Interviewer: The target is a DP-EP family protein from unclassified Pseudoalteromonas, possibly one domain of it. What does the binder cover?

Designer: A patch built from β-strands and the loops beside them. It is mixed ground: greasy isoleucines and a valine, a tyrosine, a glycine-rich loop with exposed backbone, and a few charged side chains. The binder is an antibody Fv, and both its chains, VH and VL, reach the patch. All of this comes from computed models, the shapes and the verdicts on binding alike; nothing has been measured.

Interviewer: Here are the starting sequences, with residues numbered sequentially along each chain.
Target: MTTVDNNQLIKFSVNVTINENDEAVFKYTENGHEVSGGGEVTVPNTHGVYTLDEETLKRGFYFVGAELSGPIVEDFSFKIINGGQSIVVVDSNKNAGDLCLQFIVAIPTIQKYISADPQVRNEPR
Starting Fv: VH: EVQLQQSGPELVKPGASVKMSCKASGYTSTIGIIHWNKQSHGKSLEWIGYILSSINRTGYNHKFKGKATLTVDKSSSTAYMDVRTLTSEDSAVYYCGRPYGLEGFYWGQGTTLTVSS VL: DVLMTQTPLSLPVSLGDQASISCRSSQTLLFDKGNYLLEWYLQKPGQSPKLLIYKASNRASGVPDRFSGSGSGTDFTLKISRVEAEDLGVYYCFQRVQLPITFGGGTKLEIK

In silico complex, binder last:
Amino acid sequence: MTTVDNNQLIKFSVNVTINENDEAVFKYTENGHEVSGGGEVTVPNTHGVYTLDEETLKRGFYFVGAELSGPIVEDFSFKIINGGQSIVVVDSNKNAGDLCLQFIVAIPTIQKYISADPQVRNEPR
Amino acid sequence: EVQLQQSGPELVKPGASVKMSCKASGYTSTIGIIHWNKQSHGKSLEWIGYILSSINRTGYNHKFKGKATLTVDKSSSTAYMDVRTLTSEDSAVYYCGRPYGLEGFYWGQGTTLTVSS
Amino acid sequence: DVLMTQTPLSLPVSLGDQASISCRSSQTLLFDKGNYLLEWYLQKPGQSPKLLIYKASNRASGVPDRFSGSGSGTDFTLKISRVEAEDLGVYYCFQRVQLPITFGGGTKLEIK
């Protein structure tokens, strides 16, 4: 798998809960520390791997897709893997600008939910 | 608001298969997530499984794995359940249901299956 | 699997009586932040189940206020303050906190 060998790979653990307003709340951790799940990207072909944590999987959540919005949407693609337990986001980082990355998850007994975050900013060099 | 219209009653012989349908209509244009339940006469309901139409993901109660098969046709907003190798124990009313958040399920009217030898 | 134990199985009443139905689960039905995914349904003969109570204590739209749900953790109750003829039928509790979805055995509310 050559893409991982030549490019930045960032792994996130994702916790999803449902608040009192029936909205999904996403929290991201990297190496045990809470992070935004996004940020500045300066490396071409950066791969973000977002994996639902055990608590979230026990609640019944699975990734079903993502919605991308903003001026640099053409830099991004995604693929759902491990039966919806993970989503891989690939950012070519060809164009400077901002992107809103919204994950779509579902609980089969409840409904689909969409995230409010993360935000990604591309700064190609 | 959301209506689930199920196919009509079925009278079949043991050993046959049957395919029943559940069509979503009304406020939403997508079928979403459809669950199937079995209710034998005079008994409570048993959950069979679900299908998540956007990615064709299914989950089955282990009791029904290999017995029931769930599919969906997105273009017609119709979910299907195939029940194979019918016996008299498969005689029941079968309900489809669609969850709506934390506030419950919309239920179809049920399909009565009678397996008569 | 979450075992749902519903009592009584049969509840004979006179019209105007109070009625109380119990549902116990083999493990907590807490989903998150006080949300218990426990629902109560009424099924009349030849009909699909109709929602009465969701999240243990919230009445569904159009359900009369003589119906109330309560409970937490593993122990839940449906109460009817004054039984009317339209309330007769079979009541089910239902959990969807995890798969497989499981149902109580039902309580038949019927005239003495």
The first variant carries two VH edits, L52D in CDR-H2 and L102I in CDR-H3. What happens?

Designer: Predicted affinity rises, and this variant becomes the running best. VH Leu52 packs against the target's Ala106; Asp52 instead hydrogen-bonds to the target's Tyr62 and rests against it. VH Ile102 keeps Leu102's contacts with the target's Asp22 and Ile110. The new polar partnership with Tyr62 may explain the gain, though the edits are not separated.

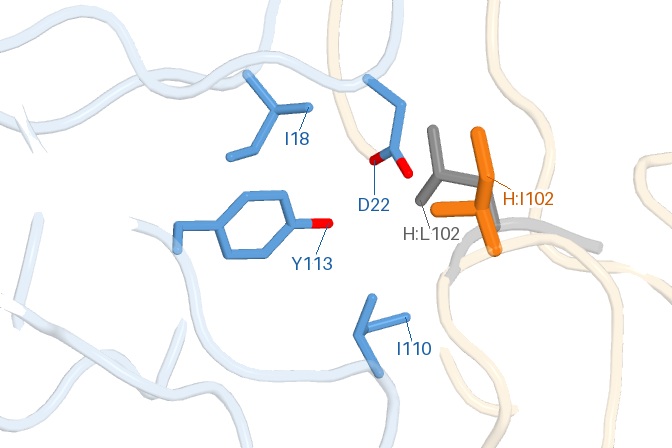
VH L102I near the target's Ile18, Asp22, Ile110 and Tyr113, with the old side chain in gray, the new one in orange and the target in blue. In every panel, a dashed line is a polar contact in that particular model; the text counts only contacts that most of the models share.

Interviewer: Next come VH I55F in CDR-H2 and VH G101N in CDR-H3.

Designer: No real change is predicted, so the running best stays. VH Ile55 sits on the target's Tyr62 and Val64; Phe55 holds Val64 and trades Tyr62 for Ile80. VH Asn101 keeps Gly101's backbone pairing with the target's Ile110 and adds contact with Gln111. One greasy side chain replacing another on a greasy patch plausibly comes out even.

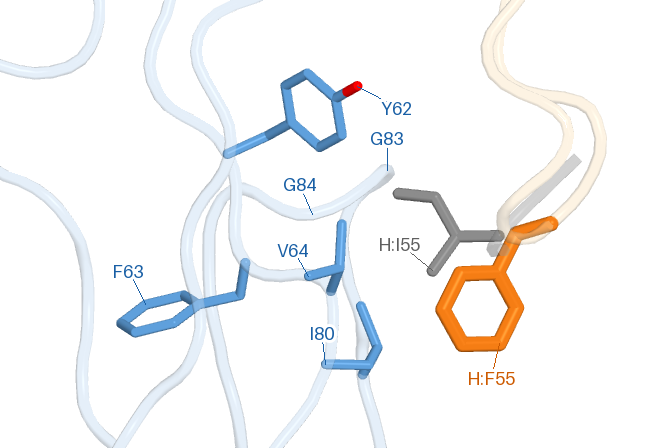
VH I55F beside the target's Tyr62, Val64 and Ile80.

Interviewer: Then one edit in each chain: VH I31D in CDR-H1 and VL D32L in CDR-L1.

Designer: A predicted gain, and both edits carry forward. VH Ile31 has no steady partner on the target, whereas Asp31 makes a hydrogen bond to the target's Lys112 through its own backbone. An acid near a lysine is also a sensible match of charge, which may help. VL Leu32 still packs on the target's Ile18, as Asp32 does. Nearby, VH Ser29 and Thr30 pick up the target's Gln111.

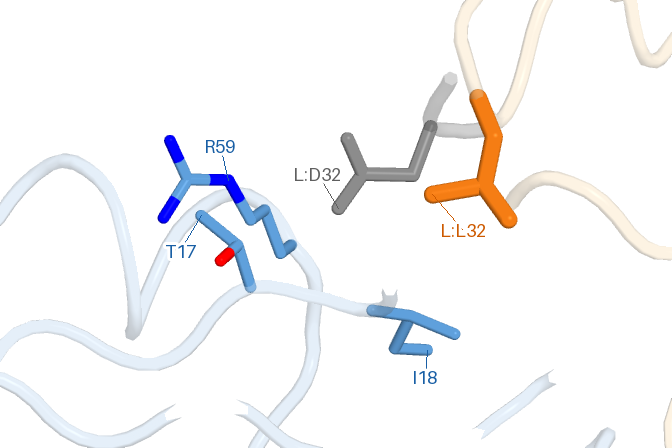
VL D32L near the target's Thr17, Ile18 and Arg59.

Interviewer: VH R57F in CDR-H2 is paired with VH F105T in CDR-H3.

Designer: Predicted affinity falls sharply, and the variant is dropped. The side chain of VH Arg57 hydrogen-bonds to the backbone of the target's Gly83 while lying against Tyr62. Phe57 touches both residues but cannot make that bond, a likely part of the loss. VH Phe105 only grazes the target's Thr109, and Thr105 loses even that.

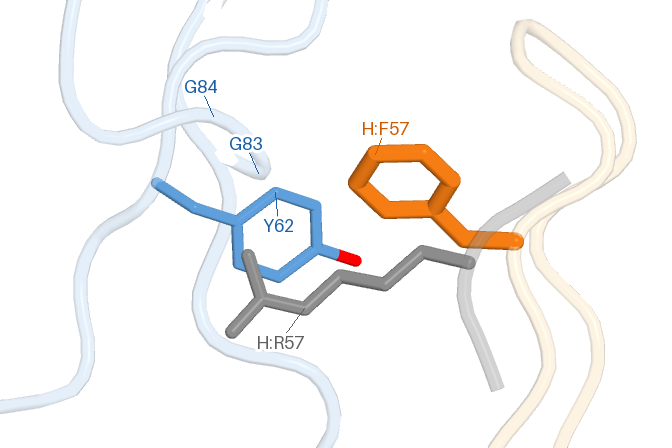
VH R57F beside the target's Tyr62, Gly83 and Gly84.

Interviewer: Two neighbors in CDR-H3 change together: VH P99I and VH Y100F.

Designer: This is a predicted loss, and the running best stands. VH Pro99 packs on the target's Thr109 and Ile110, and Ile99 does the same. VH Tyr100 has a marginal contact with Ile110 that Phe100 gives up, and VH Ser29 loses its hydrogen bond to Gln111. These are small shifts, and they don't clearly account for the result.

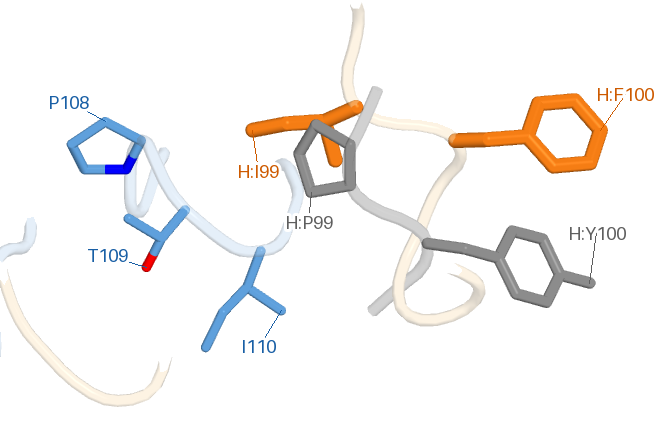
VH P99I and VH Y100F near the target's Pro108, Thr109 and Ile110.

Interviewer: VH P99I also appears with a different partner, VH F105L, again in CDR-H3.

Designer: Predicted affinity falls here too, so nothing is kept. Ile99 once more reproduces Pro99's contacts with the target's Thr109 and Ile110, while Leu105 loses Phe105's faint touch on Thr109. P99I is common to both losing variants, which puts it under suspicion, but it is never tested alone.

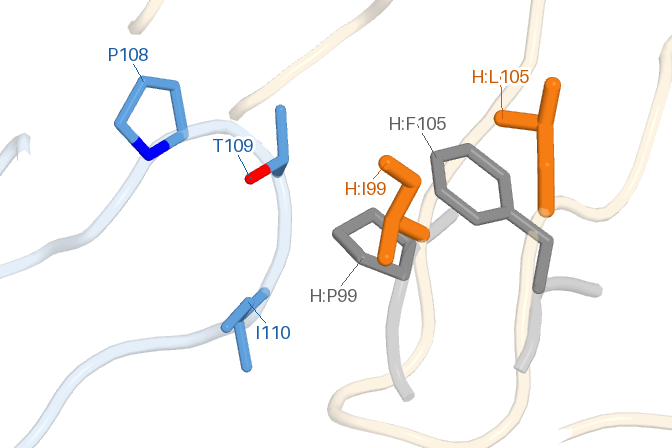
VH P99I and VH F105L near the target's Pro108, Thr109 and Ile110.

Interviewer: What about VH G32N in CDR-H1 with VH R57H in CDR-H2?

Designer: A large predicted loss, and the variant goes no further. VH His57 still packs on the target's Tyr62, but Arg57's hydrogen bond to the Gly83 backbone is gone; histidine is shorter and usually uncharged, which fits. VH Asn32 merely brushes the target's Lys112, where Gly32 has no steady contact, and VH Asp31 drops its backbone bond to that lysine.

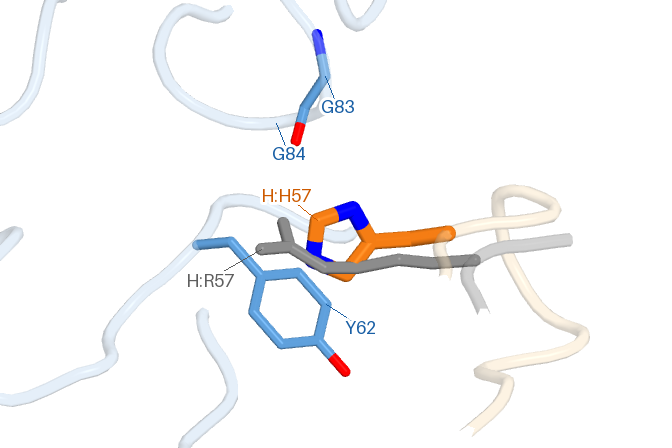
VH R57H beside the target's Tyr62, Gly83 and Gly84.

Interviewer: VH G32I in CDR-H1 now joins VH D52L in CDR-H2.

Designer: Predicted affinity drops steeply, and the running best is unchanged. VH Asp52 bonds to the target's Tyr62 and forms a salt bridge with Lys112; Leu52 offers neither and packs on Val64. Losing that polar, charged role is a reasonable explanation. VH Ile32 finds no steady contact, just like Gly32, and a new salt bridge from VH Asp31 to Lys112 does not rescue the variant.

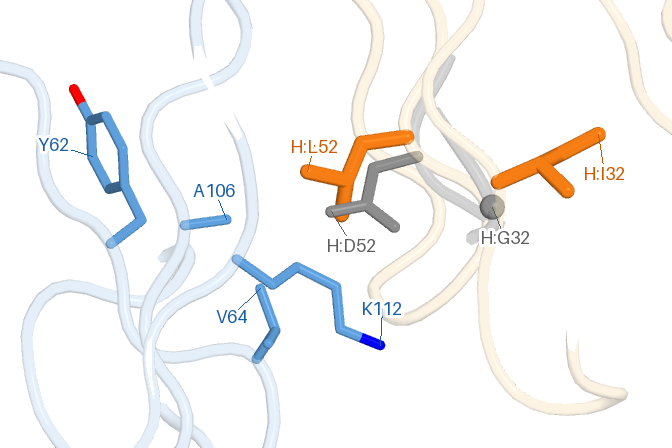
VH D52L and VH G32I near the target's Tyr62, Val64, Ala106 and Lys112.

Interviewer: Three VH edits follow: S54T in CDR-H2, plus P99Y and G101S in CDR-H3.

Designer: The prediction is a loss, and none of the three is adopted. VH Thr54 actually improves on Ser54's light touch, packing on the target's Val64 and hydrogen-bonding to Lys112. In CDR-H3, Tyr99 keeps Thr109 but loses Ile110, and Ser101 gives up Gly101's backbone pairing with Ile110. The weakened hold on that strand is the likelier cause.

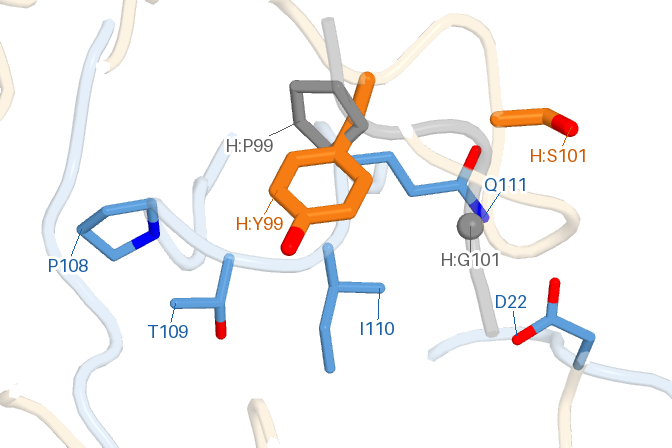
VH P99Y and VH G101S near the target's Asp22, Pro108, Thr109, Ile110 and Gln111.

Interviewer: VH I34M in CDR-H1, VH S54T in CDR-H2 and VL L32S in CDR-L1 arrive together.

Designer: Predicted affinity rises, and all three edits enter the running best. The contacts do not say why. VH Met34, like Ile34, has no steady contact with the target; VH Thr54 stays as marginal as Ser54 against Val64 and Lys112; VL Ser32 still packs on the target's Ile18. VH Ser29 even loses its bond to Gln111. Credit belongs to the trio, not to any one member.

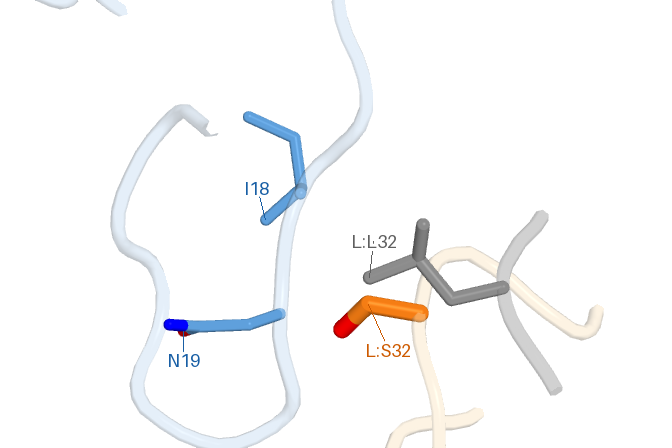
VL L32S beside the target's Ile18 and Asn19.

Interviewer: Two CDR-H2 edits come next, VH I55P and VH R57D.

Designer: Predicted affinity falls heavily, so both are discarded. VH Ile55 spans the target's Tyr62, Val64 and Ile80; Pro55 keeps only Val64. VH Asp57 just skims Tyr62 and loses the bond to the Gly83 backbone. Swapping a long, positive side chain for a short, negative one probably hurts, though the two edits cannot be told apart.

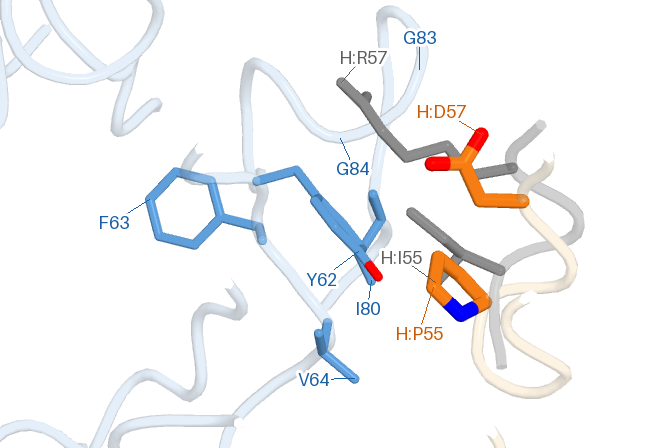
VH I55P and VH R57D near the target's Tyr62, Val64, Ile80 and Gly83.

Interviewer: Now VH T54D in CDR-H2, VH G101W in CDR-H3 and VL F31Y in CDR-L1.

Designer: A big predicted loss, despite a longer list of contacts. VH Asp54 forms a salt bridge with the target's Lys112. VH Trp101 keeps the backbone pairing with Ile110 and adds Gln111. VL Tyr31 gains Asp22 and a hydrogen bond to Tyr113, but gives up Phe31's contact with Ile107. The contacts don't explain the fall; the bulk of tryptophan in place of glycine is one possible culprit. The running best holds.

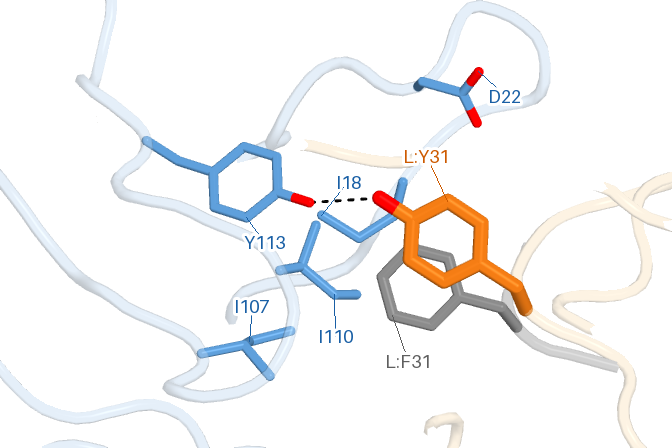
VL F31Y among the target's Ile18, Asp22, Ile107, Ile110 and Tyr113.

Interviewer: VH Y50F in CDR-H2 is combined with VL K33R in CDR-L1.

Designer: Predicted affinity barely moves, and neither edit is carried forward. VH Phe50 packs on the target's Pro108 just as Tyr50 does, which suggests that the tyrosine's hydroxyl matters little. VL Arg33 keeps Lys33's place against the target's Glu20 and adds a salt bridge, with no predicted payoff.

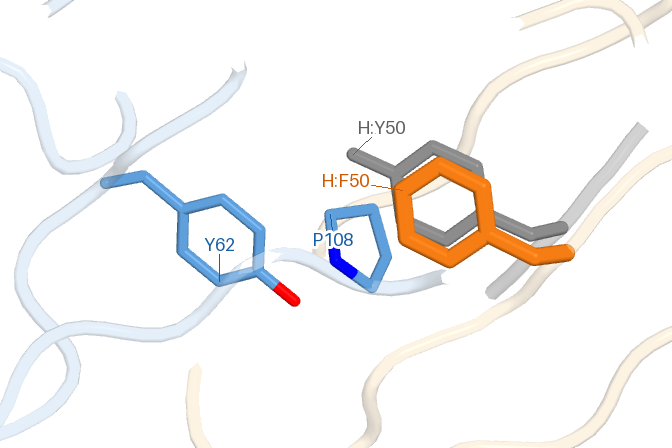
VH Y50F near the target's Tyr62 and Pro108.

Interviewer: VH I55Q in CDR-H2 goes in with VH P99F and VH Y100I in CDR-H3.

Designer: Much weaker binding is predicted, and the running best survives. VH Gln55 retains the target's Val64 but loses Tyr62 and Ile80, a poor trade if a polar side chain is facing a greasy patch. VH Phe99 loses Ile110, Ile100 loses Tyr100's slight touch there, and Gly101's backbone pairing with Ile110 disappears. Any of these could contribute.

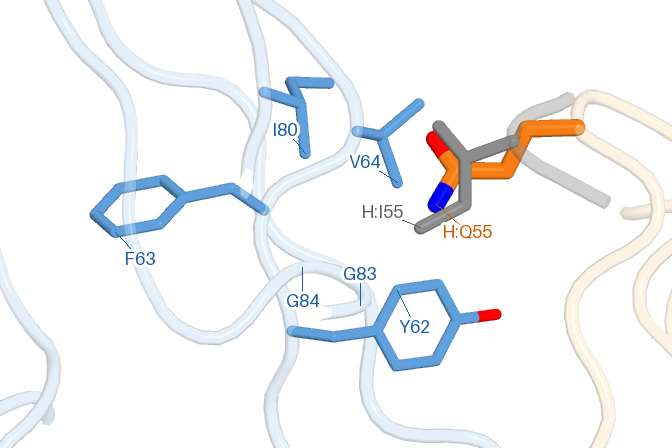
VH I55Q near the target's Tyr62, Val64 and Ile80.

Interviewer: VH Y50N in CDR-H2 and VL L99I in CDR-L3?

Designer: Essentially level, so the running best stays put. VH Asn50 only grazes the target's Pro108, where Tyr50 packs firmly. VL Ile99 sits on the target's Thr109 as Leu99 does, unsurprising for side chains so alike in size and greasiness. With Y50F also neutral, position 50 looks tolerant.

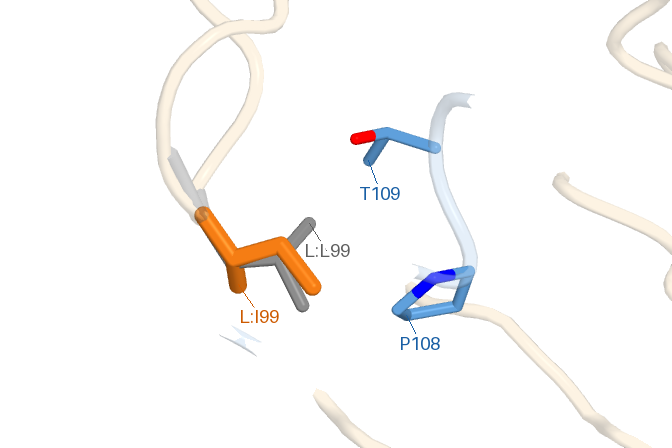
VL L99I beside the target's Pro108 and Thr109.

Interviewer: Then VH D31V in CDR-H1, VH I102L in CDR-H3 and VL S32D in CDR-L1.

Designer: Predicted affinity plunges, and all three are rejected. VH Val31 loses Asp31's light contact with the target's Lys112, and with it the matching charge, a plausible factor. The other two edits look fine on paper: VH Leu102 keeps Asp22 and adds Ile110, while VL Asp32 replaces Ser32's packing on Ile18 with a hydrogen bond to that residue's backbone. The contacts alone don't account for so large a drop.

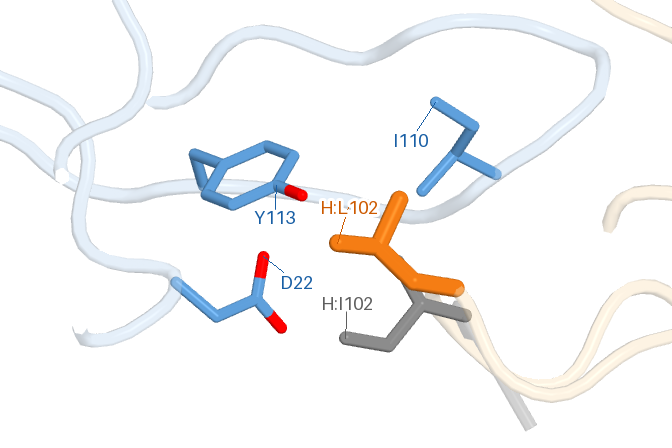
VH I102L near the target's Asp22, Ile110 and Tyr113.

Interviewer: And VH R57N in CDR-H2 with VL K33Y in CDR-L1 and VL R96L in CDR-L3?

Designer: Another severe predicted loss, leaving the running best as it is. VH Asn57 barely meets the target's Tyr62 and loses the bond to Gly83. VL Leu96 keeps its backbone bond to Thr109, but not Arg96's side-chain bond to the Thr109 backbone or its packing on Ile110. VL Tyr33 still packs on Glu20, without lysine's charge. Losing two arginine side-chain bonds at once likely matters.

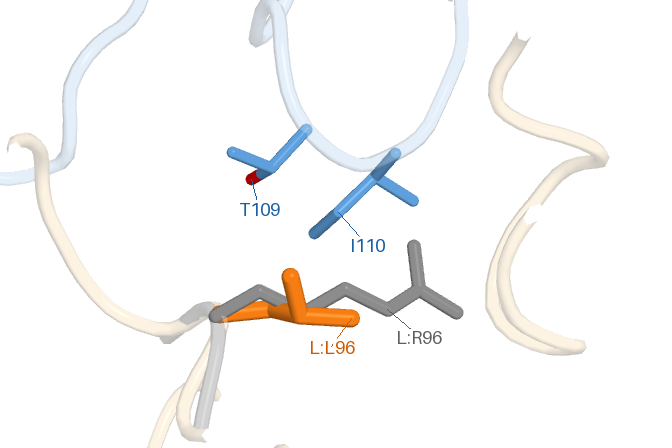
VL R96L near the target's Thr109 and Ile110.

Interviewer: So which design finishes on top?

Designer: The variant that brings in VH I34M, VH S54T and VL L32S, on top of VH L52D, L102I and I31D. Against the start, it shows a large predicted gain.
Final Fv: VH: EVQLQQSGPELVKPGASVKMSCKASGYTSTDGIMHWNKQSHGKSLEWIGYIDSTINRTGYNHKFKGKATLTVDKSSSTAYMDVRTLTSEDSAVYYCGRPYGIEGFYWGQGTTLTVSS VL: DVLMTQTPLSLPVSLGDQASISCRSSQTLLFSKGNYLLEWYLQKPGQSPKLLIYKASNRASGVPDRFSGSGSGTDFTLKISRVEAEDLGVYYCFQRVQLPITFGGGTKLEIK

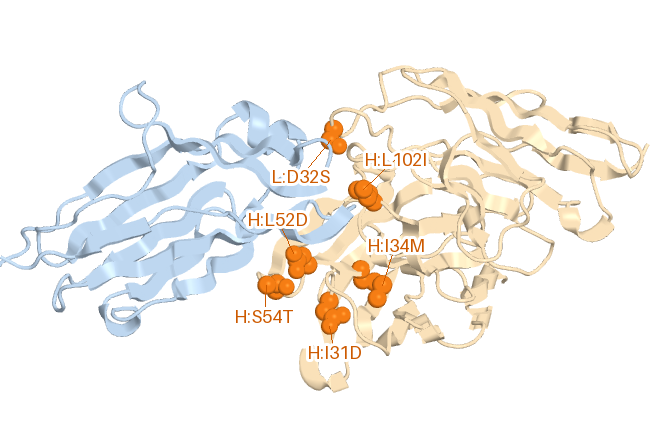
The whole final complex, with the target in pale blue, the binder in pale orange and the side chains that differ from the start as orange spheres.

Interviewer: What does this target want from a binder?

Designer: The predictions favor an arginine at VH 57 most consistently. Phenylalanine, histidine, aspartate and asparagine all lose its bond to the Gly83 backbone, and every variant carrying them falls far, though always with other edits alongside. VL Arg96 plays a similar part at Thr109, on the evidence of a single mixed variant.

At VH 52, an acid that can engage Tyr62 and Lys112 looks better than leucine, which loses in one direction and is improved upon in the other. An acid at VH 31, near Lys112, is also favored, more tentatively.

VH 55 wants a greasy side chain over Val64 and its neighbors: phenylalanine is tolerated, while proline and glutamine appear only in losing variants. In CDR-H3, keep Pro99, since isoleucine, tyrosine and phenylalanine all come with losses, even where the contacts survive. Gly101 is best left small and paired with Ile110; asparagine passes, but serine and tryptophan sit in variants that fall.

There is freedom at VH 50, and in swapping leucine for isoleucine at VL 99. VL Lys33 accepts arginine, so a positive charge facing Glu20 is a safe choice.

The main things to avoid are removing the arginines, putting grease where Asp52 works, and judging an edit by its number of contacts. Some variants gain contacts and still fall in predicted affinity, and because every variant combines edits, each of these lessons remains a lead to test one edit at a time.